# Designing a nanobody against a Rhodobacterales metallophosphoesterase

The target is a Rhodobacterales metallophosphoesterase, possibly a single domain of it: MQKIVVFTDIHFVPEGETIIGLDPAARFAQGLAHAQKHHPDAARIVITGDLTHHGTDPEYRRLQAALADVQIPVSLMLGNHDRRGPFRSVFTDAPQTPEGFV

The starting nanobody, numbered sequentially along the chain: QVQLQESGGGLVQPGGSLRLSCAASGRTSDADIMSWFRQAPGKEREFVAVAVLSGDNTFYADSVQGRFTVSRDDAKNTVYLQMNSLKPEDTAVYYCAIDFMRGRIGFFQYWGQGTQVTVSS

Modelled complex:
């Protein structure tokens, strides 16, 4: 059975910062490793917002780096803490639309 | 260009059922991913369900698991959300969104206008 793996509210922060003593990027990396080990046939990884805690360029660059070696196709959606401007400055390959929803 | 149109919302009693439709105008493909989200007044947008159009792969939020089912009609370019055993907390504007997977990383760029679902006695 093919599966879809969903992550919500990953809340990436700048390198060196934590949320309640935890590094969100490290926690996400553990989740990705678990998903790829136990669900290698997953059809998609869906990551819904909030992707970052502050909606800043450095946070989106950390997210982009965390996704660099993921082989399972990934779908991203921004949440309320995310900012479209910084997001698009980092994920420059994102399709542009007249409606502008992300 | 793709436009999405949700329909099928309305007022229903607790325990009732509704079927929402999301019709896509424009090009879609079997690799595309369609998702349902909802937003109640004063709350953040909440994930409801996701389906890959190329197959039967679906995922549901815990709050709707077992009550909601996603299905599709390829001939009509339409995805459905069958909502059973509705509760007052399901009251929200429901949106569909699509990700055209044009690489290993895709984005939910296209959203519909939303359809209101109200569950009250």

Binding was never measured; every structure and outcome here is a computed prediction.

## 1. Asn57Arg and Gly106Ser

What happens when the binder's CDR2 Asn57, which hydrogen-bonds to target Gln2 and touches Ile4, becomes arginine, while CDR3 Gly106, whose backbone pairs with target strand residues Val74 and Leu76, becomes serine?

Prediction: The design scores level with the start, which remains the running best. Ser106 keeps the pairing and adds hydrogen bonds to target Arg44 and Ser75, while Arg57 touches only Lys3. The binder repositions and loses other contacts, perhaps cancelling any gain.

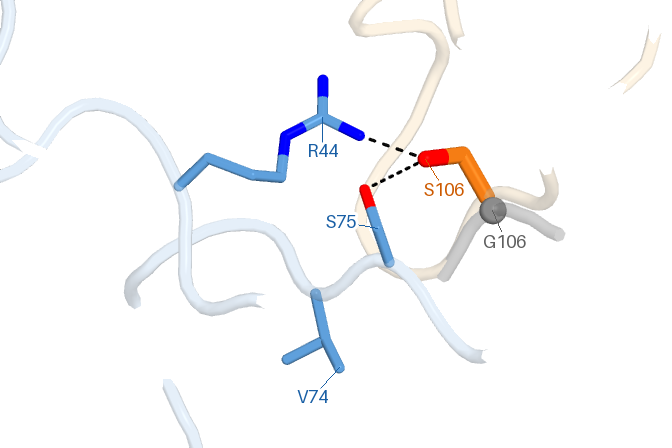
Gly106Ser beside target Arg44, Val74 and Ser75, with the old side chain in gray, the new in orange and target residues in blue. Each close-up shows one of several predicted models, with close polar atoms joined by dashes; the text follows the consensus of the predictions, so the two can differ.

## 2. Gly106Phe

Can the binder's Gly106, which pairs with the target strand through backbone alone, take a phenylalanine?

Prediction: The swap is computed to be unfavorable and is dropped. The model cannot place this binder reliably, so there are no contacts to explain the result.

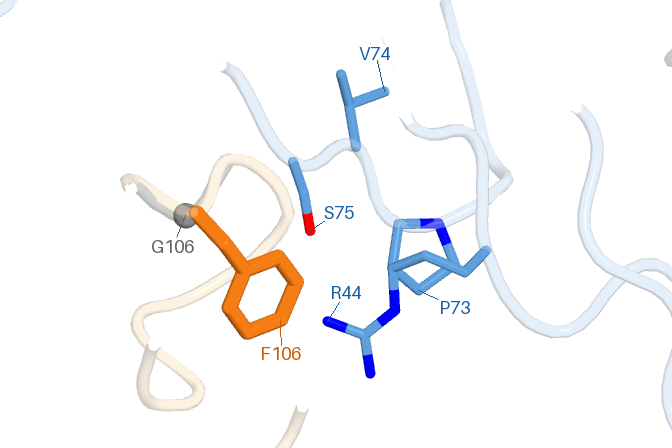
Gly106Phe with target Arg44, Pro73, Val74 and Ser75.

## 3. Asp99Pro, Arg102Gly and Gly106Pro

In the binder's CDR3, Asp99 hydrogen-bonds to target Ser75, Arg102 rests against Pro95, and Gly106 pairs with the strand. What do two prolines and a glycine do here?

Prediction: This design scores below the running best, with no dependable placement. Proline lacks the backbone NH used in strand pairing, making Pro106 a suspect, though any of the swaps could be responsible.

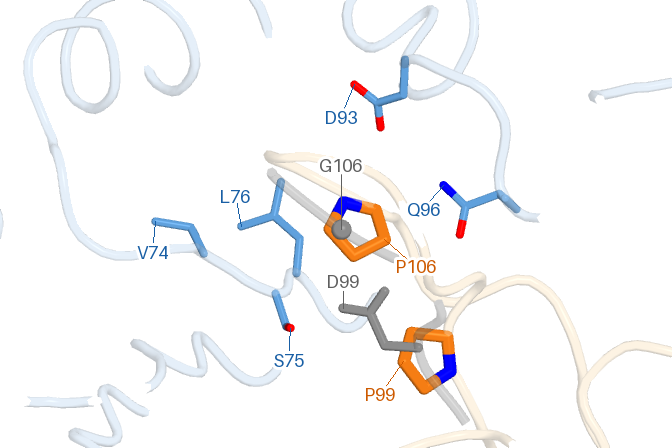
Gly106Pro and Asp99Pro with target Val74, Ser75, Leu76, Asp93 and Gln96.

## 4. Asp99Gln and Phe108Gln

How does glutamine fare in place of both Asp99, the binder's partner for target Ser75, and CDR3 Phe108, which lies against Ser75 and Met77 and pairs with the Leu76 backbone?

Prediction: Predicted binding is about unchanged, and the start stays. Gln99 bonds to Ser75 and the Leu76 backbone, while Gln108 keeps only Met77. The binder settles differently, and a new salt bridge from its Asp32 to target Arg44 may help offset the losses.

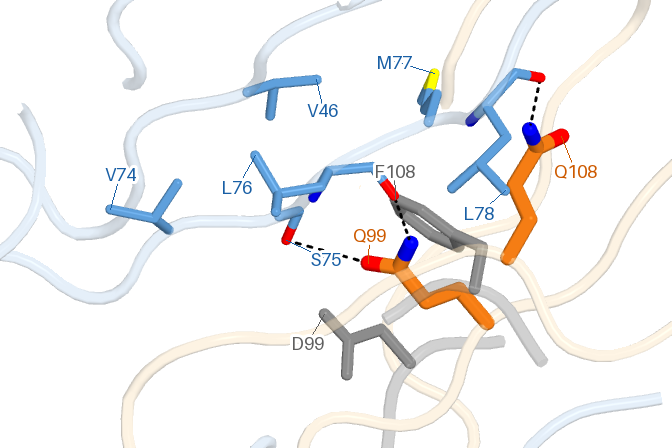
Phe108Gln and Asp99Gln with target Val46, Val74, Ser75, Leu76, Met77 and Leu78.

## 5. Asn57Asp

The binder's Asn57 bonds to target Gln2 and touches Ile4. Does making it an acid matter?

Prediction: It makes no real difference, and the swap is not kept. Asp57 still touches Gln2 but loses the hydrogen bond and the Ile4 contact, suggesting that neither contributes much.

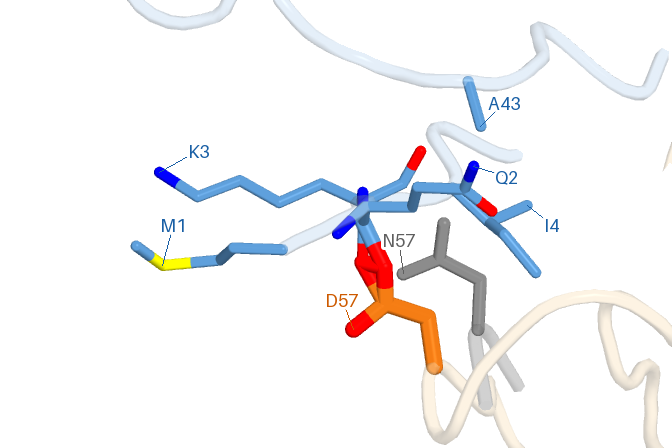
Asn57Asp with target Met1, Gln2, Lys3, Ile4 and Ala43.

## 6. Ile105Tyr

CDR3 Ile105 sits between Leu67, on a target helix, and Leu76, on the strand. What follows when it becomes tyrosine?

Prediction: Predicted binding is greatly improved, and this becomes the running best. Tyr105 keeps both leucines and also reaches target Val74 and Phe91, probably filling a hydrophobic hollow that isoleucine only partly occupied. Elsewhere, the binder's Asp99 gains a salt bridge to target Arg44.

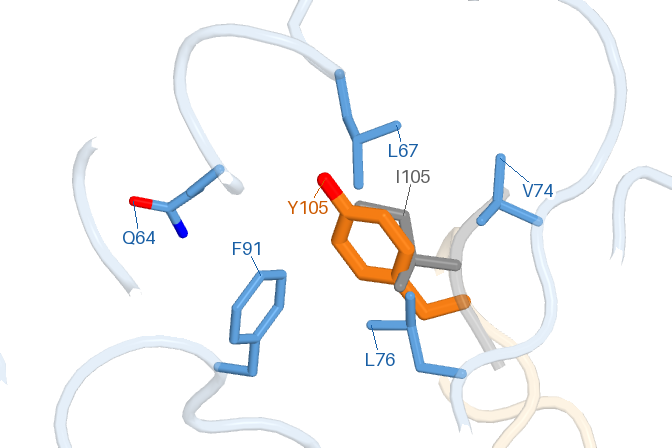
Ile105Tyr with target Gln64, Leu67, Val74, Leu76 and Phe91.

## 7. Met101Arg, Gly106Asn and Phe108Asp

The binder's Met101 leans on target Arg44 and Pro73, Gly106 pairs with the strand, and Phe108 now covers Val46 and Met77. What if all three CDR3 residues turn polar or charged?

Prediction: The design scores far below the running best. The binder moves, losing the strand pairing at 106 and the Asp99 salt bridge. Arg101 lies near the like-charged target Arg44, and Asp108 trades its hydrophobic partners for a salt bridge to Arg88. Together these changes probably dislodge the loop.

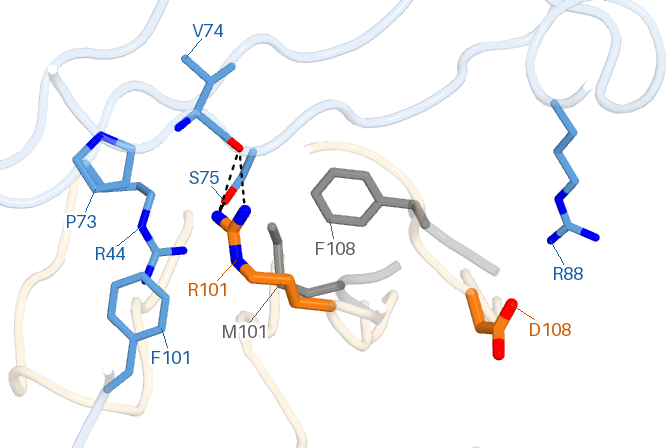
Phe108Asp and Met101Arg, with the old binder laid onto the new pose, among target Arg44, Pro73, Val74, Ser75, Arg88 and Phe101.

## 8. Ile33Val, Val50Pro and Tyr105Trp

The binder's CDR1 Ile33 touches target Arg44, CDR2 Val50 touches Ile4, and Tyr105 occupies the hollow by Leu67. How do valine, proline and tryptophan compare?

Prediction: The combination is computed to be favorable, and all three swaps enter the running best. Val33 meets both Ile4 and Arg44, while Pro50 and Trp105 keep their predecessors' partners. The binder's Ser54 gains backbone pairing with target Gln2. A closer fit around Ile4 may help, but this design cannot separate the swaps.

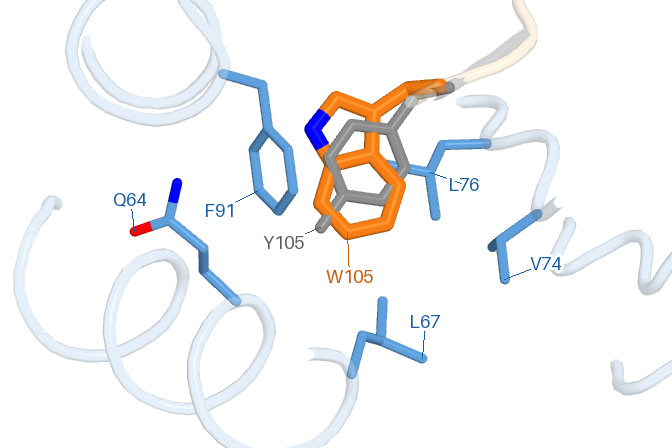
Tyr105Trp with target Gln64, Leu67, Val74, Leu76 and Phe91.

## 9. Asp99Glu

The binder's Asp99 holds target Arg44 by a salt bridge and Ser75 by a hydrogen bond. What does one more methylene do?

Prediction: Predicted binding is sharply reduced, so Asp99 stays. Glu99 makes both interactions, but the binder shifts, breaking bonds from its Ser54 to target Gln2 and its Arg104 to Ala68. The longer acid may reach the same partners only by displacing its surroundings.

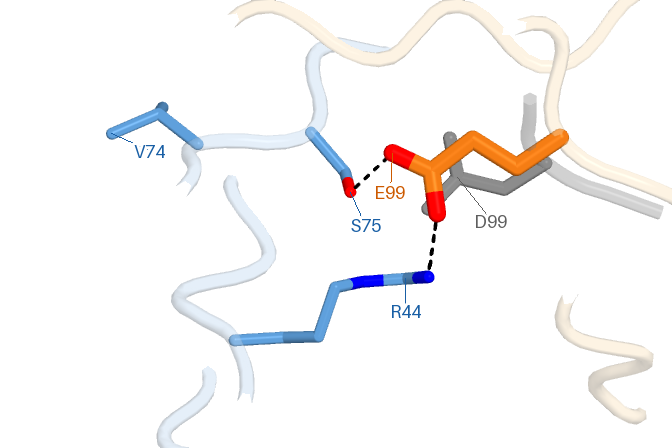
Asp99Glu with target Arg44, Val74 and Ser75.

## 10. Trp105Tyr

The binder's Trp105 contacts target Leu67, Val74, Leu76 and Phe91. What comes of returning it to tyrosine?

Prediction: The two designs score about alike, and the running best keeps Trp105. Tyrosine touches the same residues, so either ring seems to suit the hollow. The gain in design 8 therefore probably came from Val33, Pro50 or both.

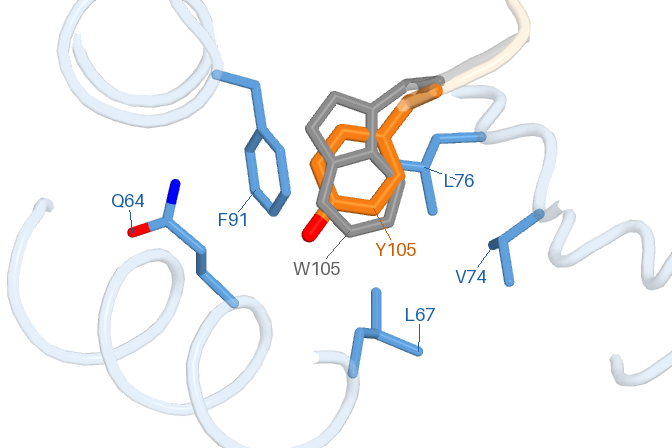
Trp105Tyr with target Gln64, Leu67, Val74, Leu76 and Phe91.

## 11. Val52Ile

CDR2 Val52 lies against target Ile4. Does a slightly larger side chain change anything?

Prediction: The swap is computed to be neutral and is left behind. Ile52 loses Ile4 and only grazes Gln2, which suggests that this position carries little of the interface.

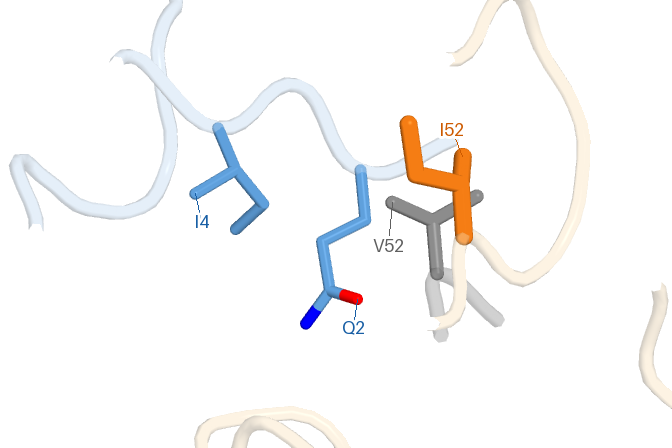
Val52Ile with target Gln2 and Ile4.

## 12. Val33Ile, Asp99Asn and Gly106Thr

The binder's Val33 touches target Ile4 and Arg44, Asp99 bonds to Arg44 and Ser75, and Gly106 pairs with the strand. How do isoleucine, asparagine and threonine do together?

Prediction: The design falls far below the running best, and its placement is too uncertain to read. Asparagine cannot form the salt bridge, one plausible cost, but the other swaps may share the blame.

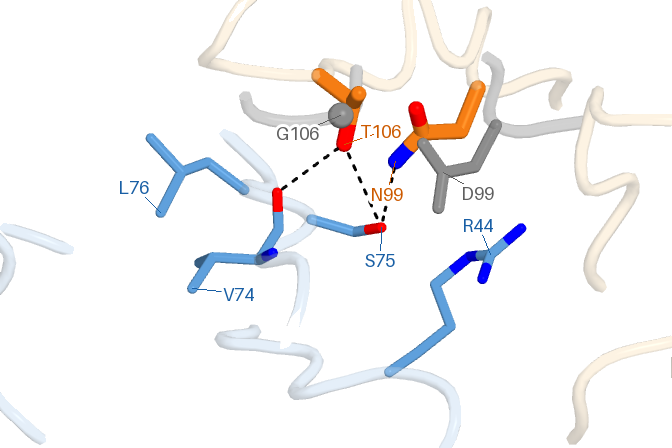
Gly106Thr and Asp99Asn with target Arg44, Val74, Ser75 and Leu76.

## 13. Asp99Trp and Arg102Thr

What if tryptophan replaces the binder's Asp99, partner to target Arg44 and Ser75, and threonine replaces Arg102, which rests on Pro95?

Prediction: The pair is computed to be strongly unfavorable and is discarded. Trp99 lies against Ser75 with neither polar bond, Thr102 touches target Asp93 instead of Pro95, and the binder's Trp105 loses Leu76. A bulky ring probably fits this polar spot poorly.

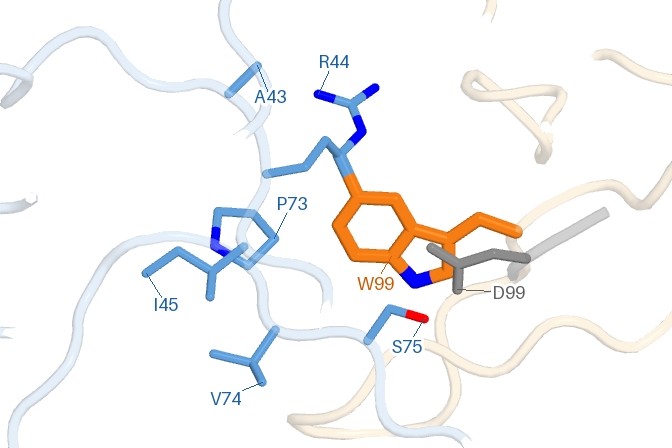
Asp99Trp with target Ala43, Arg44, Ile45, Pro73, Val74 and Ser75.

## 14. Asp99Trp and Gly103Ser

How does the same swap at the binder's Asp99 fare alongside serine at CDR3 Gly103, which only brushes target Asp93?

Prediction: Predicted binding is much reduced, no trustworthy arrangement emerges, and the running best stands. Trp99 is common to this design and the previous one, making it the likelier cause, although it is never tested alone.

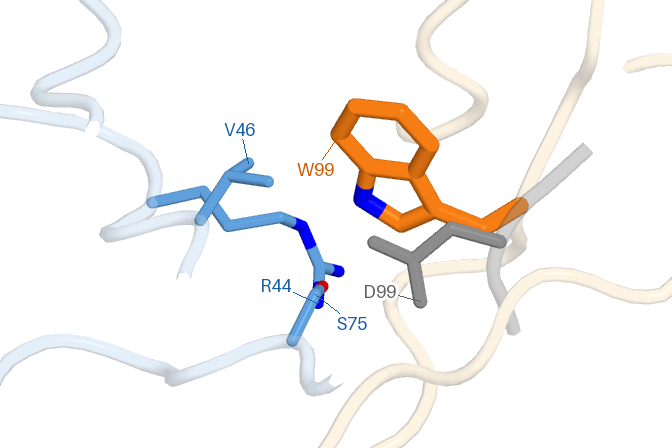
Asp99Trp with target Arg44, Val46 and Ser75.

## 15. Met101Arg and Gln109Asp

The binder's Met101 touches target Arg44 and Pro73, and CDR3 Gln109 touches Pro95. What is the effect of charging both?

Prediction: This design scores below the running best and is set aside. Arg101 keeps Pro73 but loses Arg44, possibly through charge repulsion, and the shorter Asp109 hardly reaches Pro95. Either loss could matter.

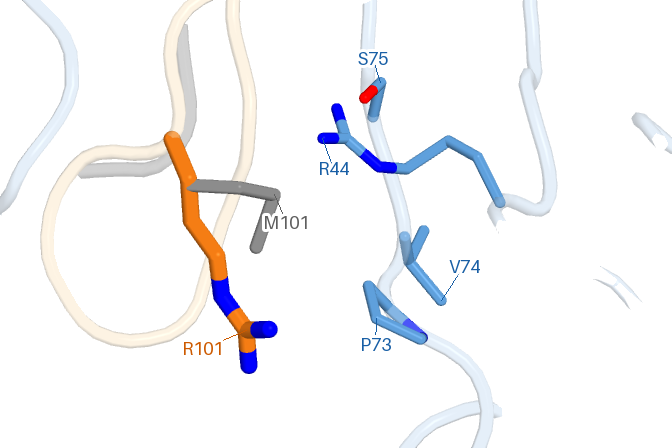
Met101Arg with target Arg44, Pro73, Val74 and Ser75.

## 16. Trp105Tyr and Gly106Phe

The binder's Trp105 fills the hollow by target Leu67, and Gly106 pairs with Val74 and Leu76. What happens with tyrosine and phenylalanine side by side?

Prediction: Predicted binding is improved, and both swaps join the running best. Tyr105 keeps the hollow's contacts. Phe106 preserves the pairing and lays its ring over target Arg44, Pro73, Val74 and Ser75, while the binder's Met101 gives up Arg44 and Pro73.

Since Trp105Tyr alone was neutral, Phe106 probably supplies the gain. The same swap was unfavorable in design 2, so it seems to depend on the changes since made at 33, 50 or 105.

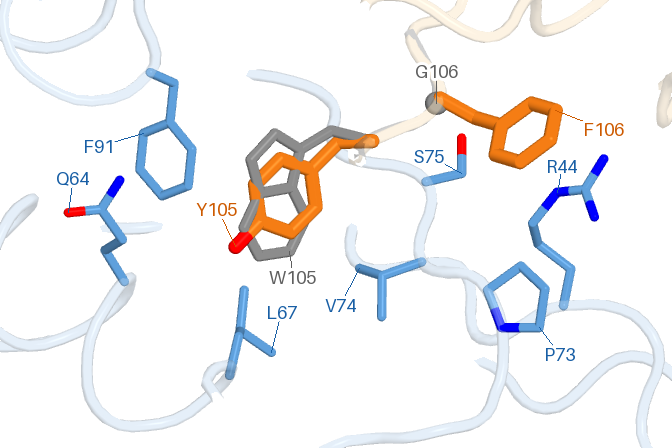
Trp105Tyr and Gly106Phe with target Arg44, Gln64, Leu67, Pro73, Val74, Ser75 and Phe91.

## 17. Val33Tyr and Phe108Ile

The binder's Val33 meets target Ile4 and Arg44, and Phe108 covers Val46 and Met77. What if the first gains a ring and the second loses one?

Prediction: The result is computed to be very unfavorable, and neither swap is kept. Tyr33 retains its partners, Ile108 exchanges Val46 for Ser75 and backbone pairing with Leu76, and the binder's Ala31 loses its bond to target Arg44. Crowding at 33 is possible, but the contacts do not clearly explain so large a drop.

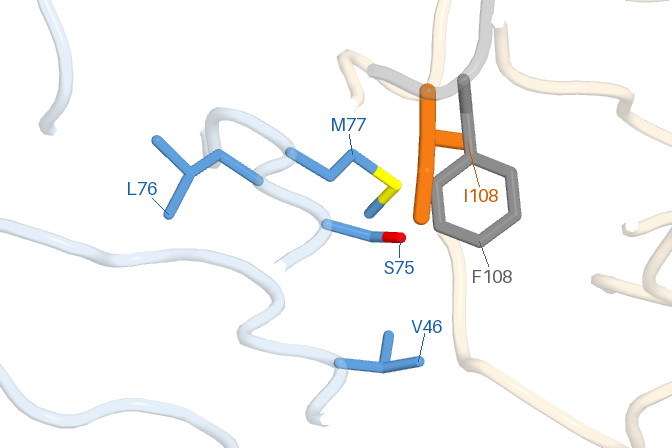
Phe108Ile with target Val46, Ser75, Leu76 and Met77.

## What the target wants from a binder

The best overall is design 16, carrying Ile33Val, Val50Pro, Ile105Tyr and Gly106Phe. It scores far above the start, with a moderately confident predicted interface.

Its sequence: QVQLQESGGGLVQPGGSLRLSCAASGRTSDADVMSWFRQAPGKEREFVAPAVLSGDNTFYADSVQGRFTVSRDDAKNTVYLQMNSLKPEDTAVYYCAIDFMRGRYFFFQYWGQGTQVTVSS

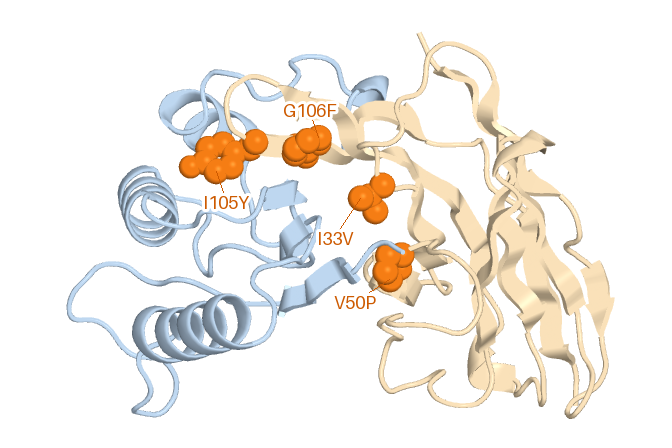
The final complex, with the target in pale blue, the binder in pale orange and side chains that differ from the start as orange spheres.

The predictions favor a CDR3 that pairs its backbone with target Val74 and Leu76 and covers the surrounding hydrophobic surface with rings. The clearest preference is for tyrosine or tryptophan at binder position 105, among target Leu67, Val74, Leu76 and Phe91. Phenylalanine suits 106, though only in the later background. Phe107, never varied, contacts target Leu76, Phe87 and Pro95, while Phe108 covers Val46 and Met77.

At binder position 99, the predictions favor a short acid that meets target Arg44 and Ser75. Compact Val33 and Pro50 are favored as a pair near target Ile4, whereas the swaps at 52 and 57 make little difference.

They argue against lengthening Asp99 to glutamate and, less firmly because these swaps came in groups, against tryptophan at 99, arginine at 101, proline in the paired strand, aspartate at 108 and a large ring at 33.